A nanobody interface on a bacterial cupin, mutation by mutation

This site asks one binder to solve two problems at once. Part of it is a greasy patch on the target's strands, which rewards oily side chains that bury it well. Beside that patch runs a stretch near the end of the target's chain, where exposed backbone and charged side chains want hydrogen bonds and tolerate little crowding. A nanobody has only a few loop residues to divide between the two.

The target is a cupin from bacteria, and the sequence may be one domain of it: MELNNMNMKVFNELSDIKEVEIMPGLHAKILHSKNQTIVFWRIEEGADLPAHSHPHEQISIINSGDFKLRIGNKERVLSTGSIAIIPSNVEHEAKALTYCEITDVFNPCREDLKYSENEG

The binder is a nanobody, numbered sequentially along the chain shown, and its starting sequence is: QVQLQESGGGLVQAGGSLRLSCAASGSSIGTSIITWYRQAPGKQREWVATMLGGGFEFYASSVEGRFTLSRDNAKNTVYLQMNSLKPEDTAVYYCNLNTSKNEYWGQGTQVTVSS

Backbone model:
């Protein structure tokens, strides 16, 4: 398959992705591929991620900071270099104990997180 | 140019319901992030709820279970259904639309909940 036949930008820069505050203290840059979604989080100290679930499997990578994460009935404070796997449809919630930078990867692509400027 | 028009505010007794509308032109709600904020007199603006273009929804803890987002793509309109209203919900409610490059605000609609 030639790349020119794919409607996909294969090289990306974080500086070109607009950061949006999804909820208080949770700032996201969101990138989609065909089968995956990646979210680059900047999370202010004290911000809460309310309990929720989704059918997508999620991997959370703690790039910096201390992040209290509950997955189902397990809870742990994660720090730089920690990696969590959140299985499909398992409830999770979190609190940033410090300023955090976190990368989330979802499979399949999170269609519910899509938005685009080039349509308007 | 993107324009937002809120409507549906008014006076209601505690326990009652209202549905707010945010009608957008110049940009599709299916490709934008729509956020409701509210501001009571003398208070800081408070985040209420966010709907992403793909349909995912987030709610402030103070309104979760009572307020519900929905949309009508054909009318390019997002709704905020507000049930079990409390005097603490009294505020001017603002619709905010974010694209990947720009942010837009409506002029607000007043919600007053009497006890």
């Amino acid at each position: 398959m030639e790349l020119n036949n794919m409607n996909m930008k294969v090289f990306n820069e974080l500086s070109d992705i607009k950061e949006v505050e999804i909820m208080p203290g949770l700032h996201a840059k969101i990138l989609h591929s065909k089968n995956q979604t990646i979210v680059f989080w900047r999370i202010e100290e004290g911000a809460d991620l309310p309990a929720h679930s989704h059918p997508h499997e999620q991997i959370s990578i703690i790039n910096s900071g201390d992040f209290k994460l509950r997955i189902g009935n397990k809870e742990r404070v994660l720090s730089t270099g920690s990696i969590a796997i959140i299985p499909s449809n398992v409830e999770h919630e979190a609190k940033a104990l410090t300023y955090c930078e976190i990368t989330d990867v979802f499979n399949p692509c999170r269609e519910d997180l899509k938005y685009s400027e080039n349509e308007g | 140019q993107v324009q937002l028009q809120e409507s549906g505010g008014g006076l209601v007794q505690a326990g009652g319901s209202l549905r707010l509308s945010c009608a957008a032109s110049g940009s599709s709600i299916g490709t934008s992030i729509i956020t409701w904020y509210r501001q009571a007199p003398g208070k800081q603006r408070e985040w209420v709820a966010t709907m992403l273009g793909g349909g995912f929804e987030f709610y402030a803890s103070s309104v979760e279970g009572r307020f519900t987002l929905s949309r009508d793509n054909a009318k390019n309109t997002v709704y905020l259904q507000m049930n079990s209203l409390k005097p603490e919900d009294t505020a001017v409610y603002y619709c905010n639309l974010n694209t990947s490059k720009n942010e837009y605000w409506g002029q607000g609609t007043q919600v007053t909940v009497s006890s």

Every structure and every outcome below comes from computer modelling of the complex, not from a measurement, so whether any of these proteins really binds is unknown.

In the starting model, the binder's W47, I33, L52 and F58 cover the oily side of the target, which includes V20, I22, M23 and L113. The binder's T31, G54 and F56 pair backbone to backbone with the target's S116, K114 and D112. The third loop, with N98, T99 and S100, reaches the target's K18 and E117.

Trial 1 makes the mutation K101→R in the third loop. K101 only grazes the target's K18 and E117. The change is predicted to be harmless, neither gaining nor losing, so the parent sequence stays. R101 still grazes K18, while the neighboring S100 loses its hydrogen bond to E117. The likely reason for the flat result is that this side chain had little contact to lose.

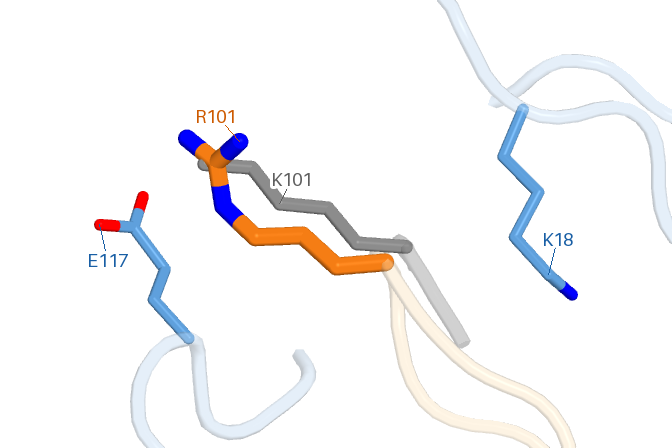
Close-up of K101→R, with the old binder laid onto the new pose; the old side chain is gray, the new one orange, and the target's K18 and E117 blue. Throughout, dashed lines are the polar contacts of just the one model drawn; the description keeps to bonds found in a majority of the models.

Trial 2 combines T31→V + G53→S + S100→L. T31 hydrogen-bonds to the target's S116 through both its backbone and its side chain, G53 lies lightly against K114, and S100 hydrogen-bonds to E117. The predicted effect is strongly negative, and the parent sequence is kept. The model finds no placement it trusts, so there are no new contacts to read. Valine and leucine cannot make side-chain hydrogen bonds, which may contribute, but the three mutations cannot be separated.

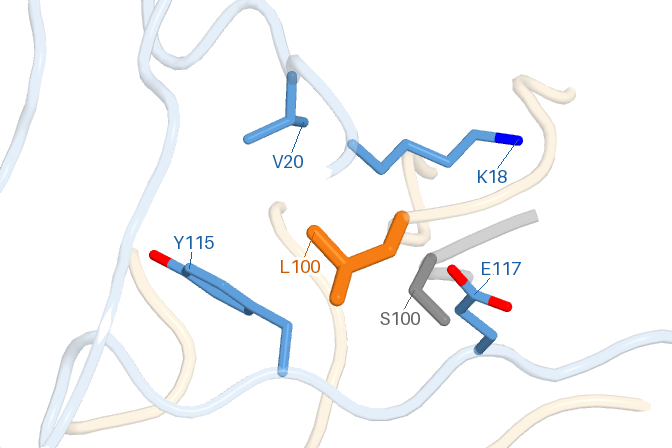
Close-up of S100→L, with the target's K18, V20, Y115 and E117.

Trial 3 combines L52→Q + N98→D + E103→L. L52 packs against the target's L113, N98 hydrogen-bonds to K18, and E103 sits at the fringe near K18. The trio comes out far behind in the prediction, and the parent sequence is unchanged. Again no reliable arrangement emerges. A polar glutamine facing L113 is one plausible cost, though the blame cannot be assigned among the three.

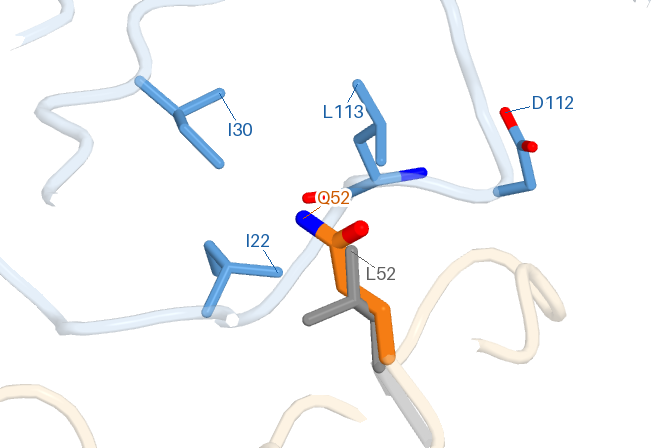
Close-up of L52→Q, with the variant laid onto the earlier design's pose and the target's I22, I30, D112 and L113.

Trial 4 makes the mutation G30→L in the first loop, where glycine has no steady contact with the target. This is computed to be neutral, and the parent sequence stays. L30 merely brushes the target's Y115, so the added oily surface probably finds too little to bury against.

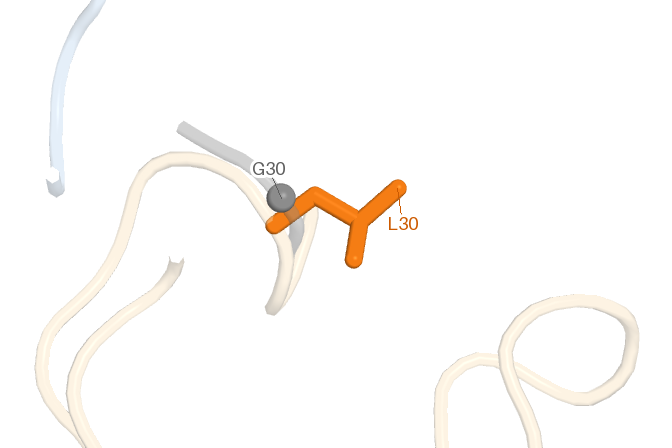
Close-up of G30→L, where no target residue is close enough to be drawn.

Trial 5 returns to the third loop with K101→T, replacing the same lysine that grazes K18 and E117. The mutation is predicted to make no real difference, and the parent sequence is retained. T101 still grazes K18, and S100 again loses its hydrogen bond to E117. Since arginine and threonine both come out level here, charge at this position probably matters little.

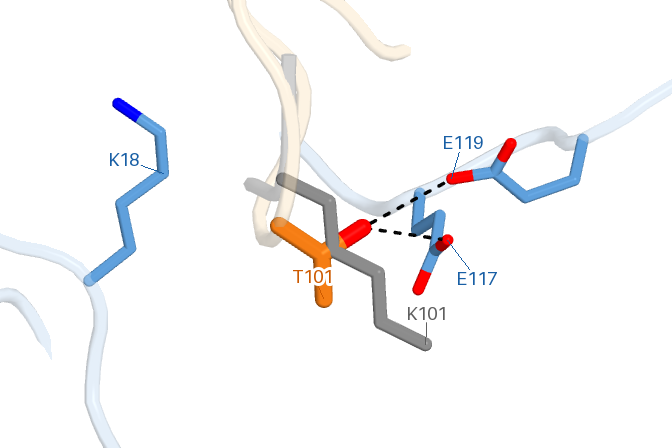
Close-up of K101→T, with the target's K18, E117 and E119.

Trial 6 makes the mutation F56→K in the second loop. F56 pairs through its backbone with the target's D112, and its ring packs on D112 and L113. On its own, this change is predicted to be very harmful, so F56 remains in the parent sequence. The model no longer settles on a credible complex. Lysine gives up the aromatic ring that lay on L113 and brings a positive charge toward R110, a likely source of the loss.

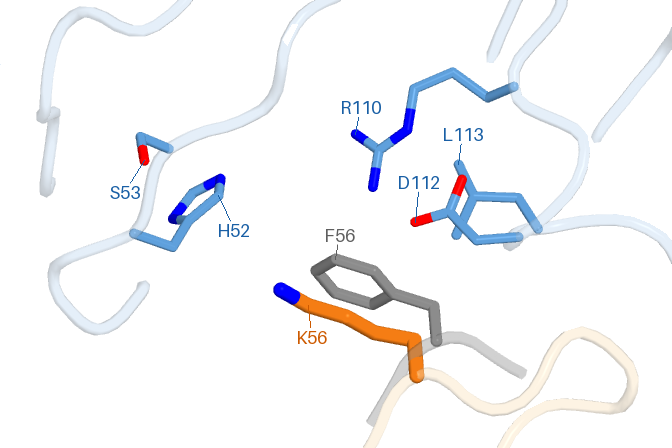
Close-up of F56→K, with the target's H52, S53, R110, D112 and L113.

Trial 7 combines L52→F + F58→I + T99→L. L52 packs on the target's L113, F58 on I22 and M23, and T99 makes a backbone hydrogen bond to K18. The combination comes out ahead in the prediction, and all three mutations enter the parent sequence. F52 now spreads over I22, I30, L113 and Y115. I58 keeps M23, and L99 keeps its backbone bond while adding contact with E119; S100 loses its bond to E117. The larger ring at 52 probably buries more of the oily patch, but this trial alone does not show which mutation earns the gain.

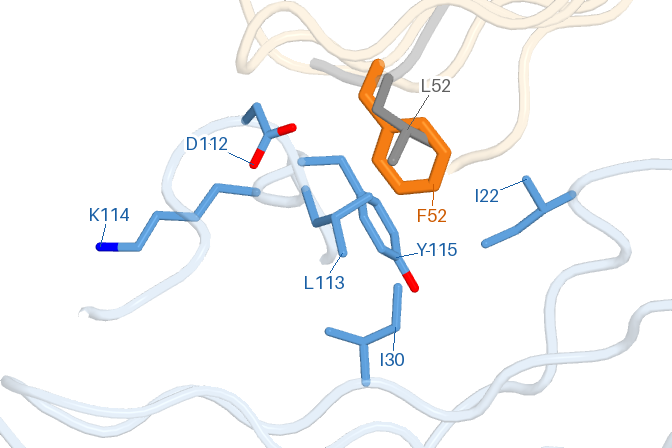
Close-up of L52→F, with the target's I22, I30, D112, L113, K114 and Y115.

Trial 8 combines S28→T + F56→M + N98→G. S28 has no steady contact, F56 holds D112 and L113 as before, and N98 hydrogen-bonds to K18. The set is computed to be highly unfavorable, and the parent sequence stands. No dependable interface is left to examine. Losing the ring at 56 or the polar side chain at 98 could each be responsible, and this trial cannot tell them apart.

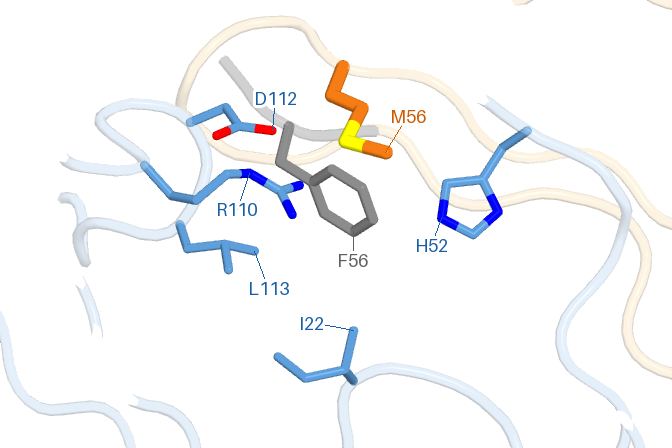
Close-up of F56→M, with the target's I22, H52, R110, D112 and L113.

Trial 9 makes the mutation T31→K. In the current parent sequence, T31 pairs backbone to backbone with the target's S116. The predicted effect is positive, and K31 is carried forward. The backbone pairing survives and the side chain now packs on S116. That extra contact may help, but it is small, and the contacts do not fully explain the gain.

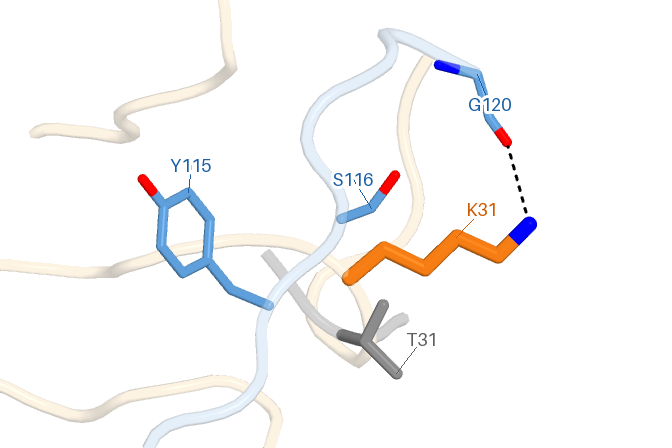
Close-up of T31→K, with the target's Y115, S116 and G120.

Trial 10 combines T50→R + F52→W + G54→P. The side chain of T50 hydrogen-bonds to the backbone of the target's I22, F52 covers I22, I30, L113 and Y115, and G54 pairs through its backbone with K114. Together these mutations are predicted to be severely harmful, and none is kept. The modelled complex cannot be relied on for contacts. Proline has less capacity for backbone hydrogen bonding than glycine, a likely part of the problem, but the group hides each share.

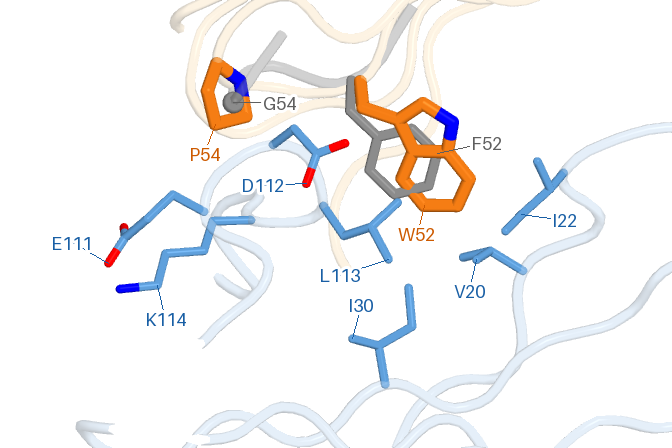
Close-up of F52→W and G54→P, with the variant laid onto the earlier design's pose and the target's V20, I22, I30, E111, D112, L113 and K114.

Trial 11 tests N98→G alone, at the asparagine that hydrogen-bonds to the target's K18. It falls far behind in the prediction, and N98 stays. No trustworthy pose results. Glycine has no side chain with which to replace that hydrogen bond, which is the simplest explanation.

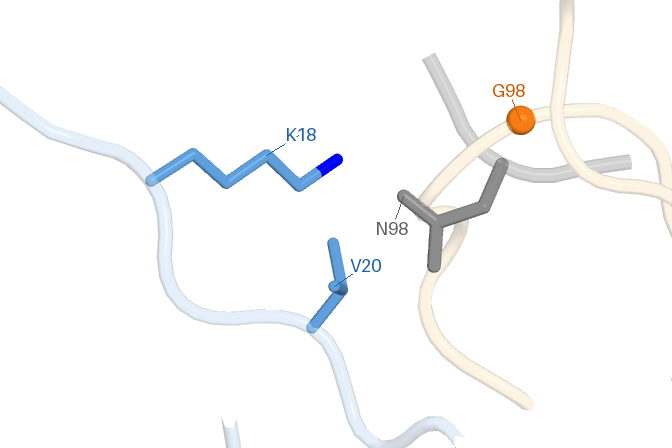
Close-up of N98→G, with the variant laid onto the earlier design's pose and the target's K18 and V20.

Trial 12 tests G54→V alone, where glycine pairs backbone to backbone with the target's K114. The change is computed to be strongly unfavorable, and the parent sequence keeps its glycine. The model again fails to commit to an interface. Valine's bulk probably crowds a place where the two backbones run close together.

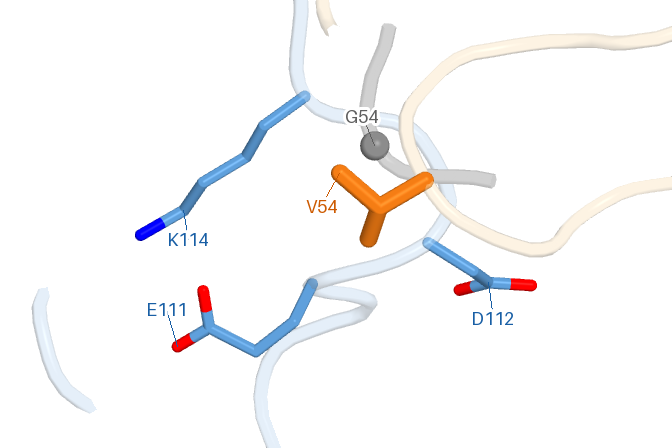
Close-up of G54→V, with the target's E111, D112 and K114.

Trial 13 makes the mutation F52→E, replacing the ring that packs on the target's I22, I30, L113 and Y115. The predicted effect is negative, and by a wide margin; F52 is retained. No pose is firm enough to interpret. Placing a negative charge against this oily patch is the likely fault.

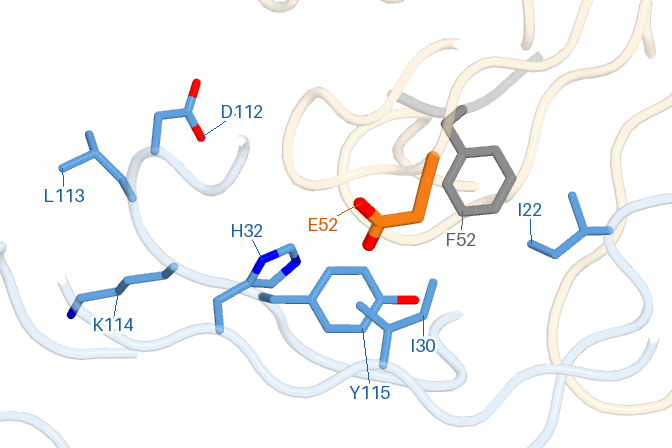
Close-up of F52→E, with the target's I22, I30, H32, D112, L113, K114 and Y115.

Trial 14 makes the mutation K31→N. K31 pairs with the target's S116 through its backbone and packs on it. Asparagine is predicted to do about as well, so the parent sequence keeps lysine. N31 preserves both contacts and gains a further backbone hydrogen bond to S116, while L99 loses its contacts with K18 and E119. Because neutral asparagine matches lysine, a positive charge at 31 does not seem essential.

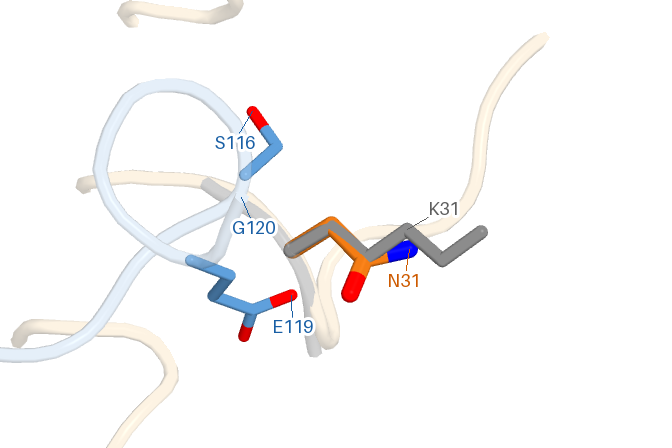
Close-up of K31→N, with the target's S116, E119 and G120.

Trial 15 makes the mutation L99→T, restoring the starting residue. L99 makes a backbone hydrogen bond to the target's K18 and packs on E119. The reversal is predicted to be helpful, and T99 joins the parent sequence. T99 only skims K18 and Y115, so the listed contacts shrink even as the prediction improves. Oily leucine beside charged E119 may have been a poor match, but the contacts do not settle it.

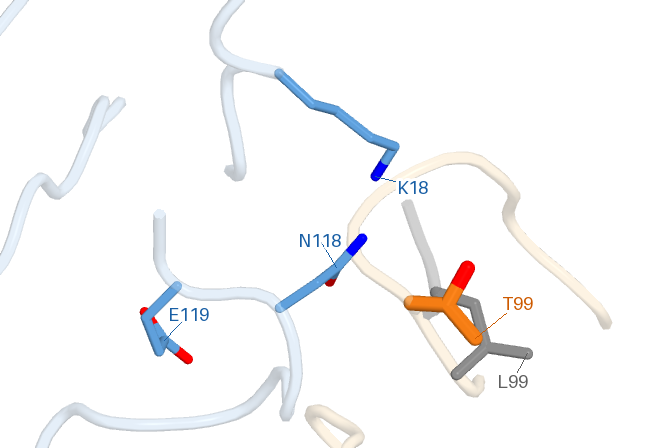
Close-up of L99→T, with the target's K18, N118 and E119.

Trial 16 combines G54→L + F56→K + I58→F. G54 and F56 pair through their backbones with the target's K114 and D112, F56 also packs on D112 and L113, and I58 packs on M23 and P50. The trio comes out far behind in the prediction, and the parent sequence is unchanged. Here the contacts can be read: L54 packs on K114 but loses the backbone pairing, G55 loses its own with D112, K56 sits near the like-charged R110, and F58 touches I22, M23 and L113. The lost pairing and the charge clash probably outweigh the added packing, though their shares are unknown.

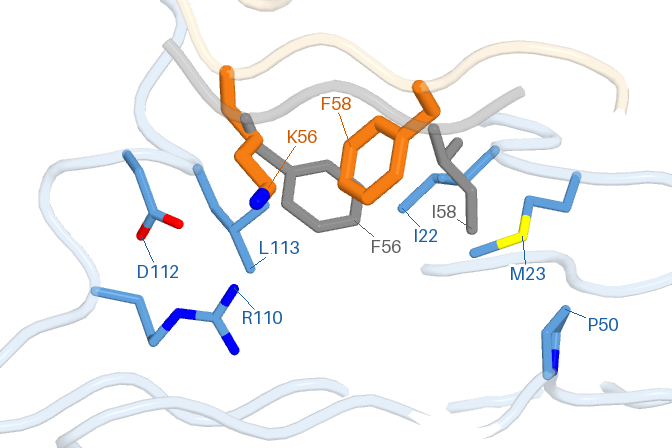
Close-up of F56→K and I58→F, with the target's I22, M23, P50, R110, D112 and L113.

The best design is therefore the starting nanobody with T31→K + L52→F + F58→I, predicted to be far better than the start: QVQLQESGGGLVQAGGSLRLSCAASGSSIGKSIITWYRQAPGKQREWVATMFGGGFEIYASSVEGRFTLSRDNAKNTVYLQMNSLKPEDTAVYYCNLNTSKNEYWGQGTQVTVSS

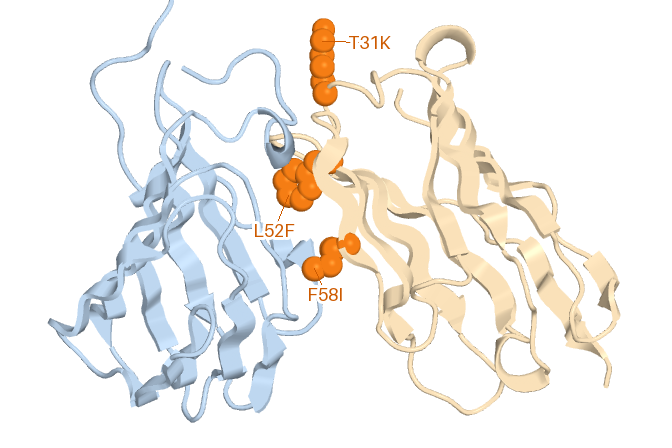
The whole final complex, with the target pale blue, the binder pale orange, and the side chains that differ from the start as orange spheres.

What this target wants, as far as the predictions go, is an oily center held in place by backbone pairing. Position 52 carries much of that center. Phenylalanine is favored, covering I22, I30, L113 and Y115, and glutamate alone is very harmful; glutamine and tryptophan appear only in failed combinations, so their own effects remain open. I33 and W47 support the same patch and were never varied. At 58, isoleucine belongs to the best design, but phenylalanine was never compared with it alone.

The second loop also needs its backbone close to the target. The predictions favor glycine at 54, since valine alone is very harmful and leucine and proline fail in company. They favor phenylalanine at 56 and disfavor lysine there, near R110; methionine was tested only in a group. T50, bonded to the backbone of I22, is best left alone, though its one replacement came with others.

At the polar edge, N98 deserves protection: it hydrogen-bonds to K18, and glycine alone is very harmful, while aspartate was not isolated. Position 31 favors lysine over threonine, with asparagine about equal; valine was tried only in a failed group. Position 99 favors threonine over leucine in the later background. Positions 30 and 101 look tolerant, and therefore offer little to gain from the changes tried. The things to avoid are charge against the oily patch, bulk at 54, and positive charge beside R110.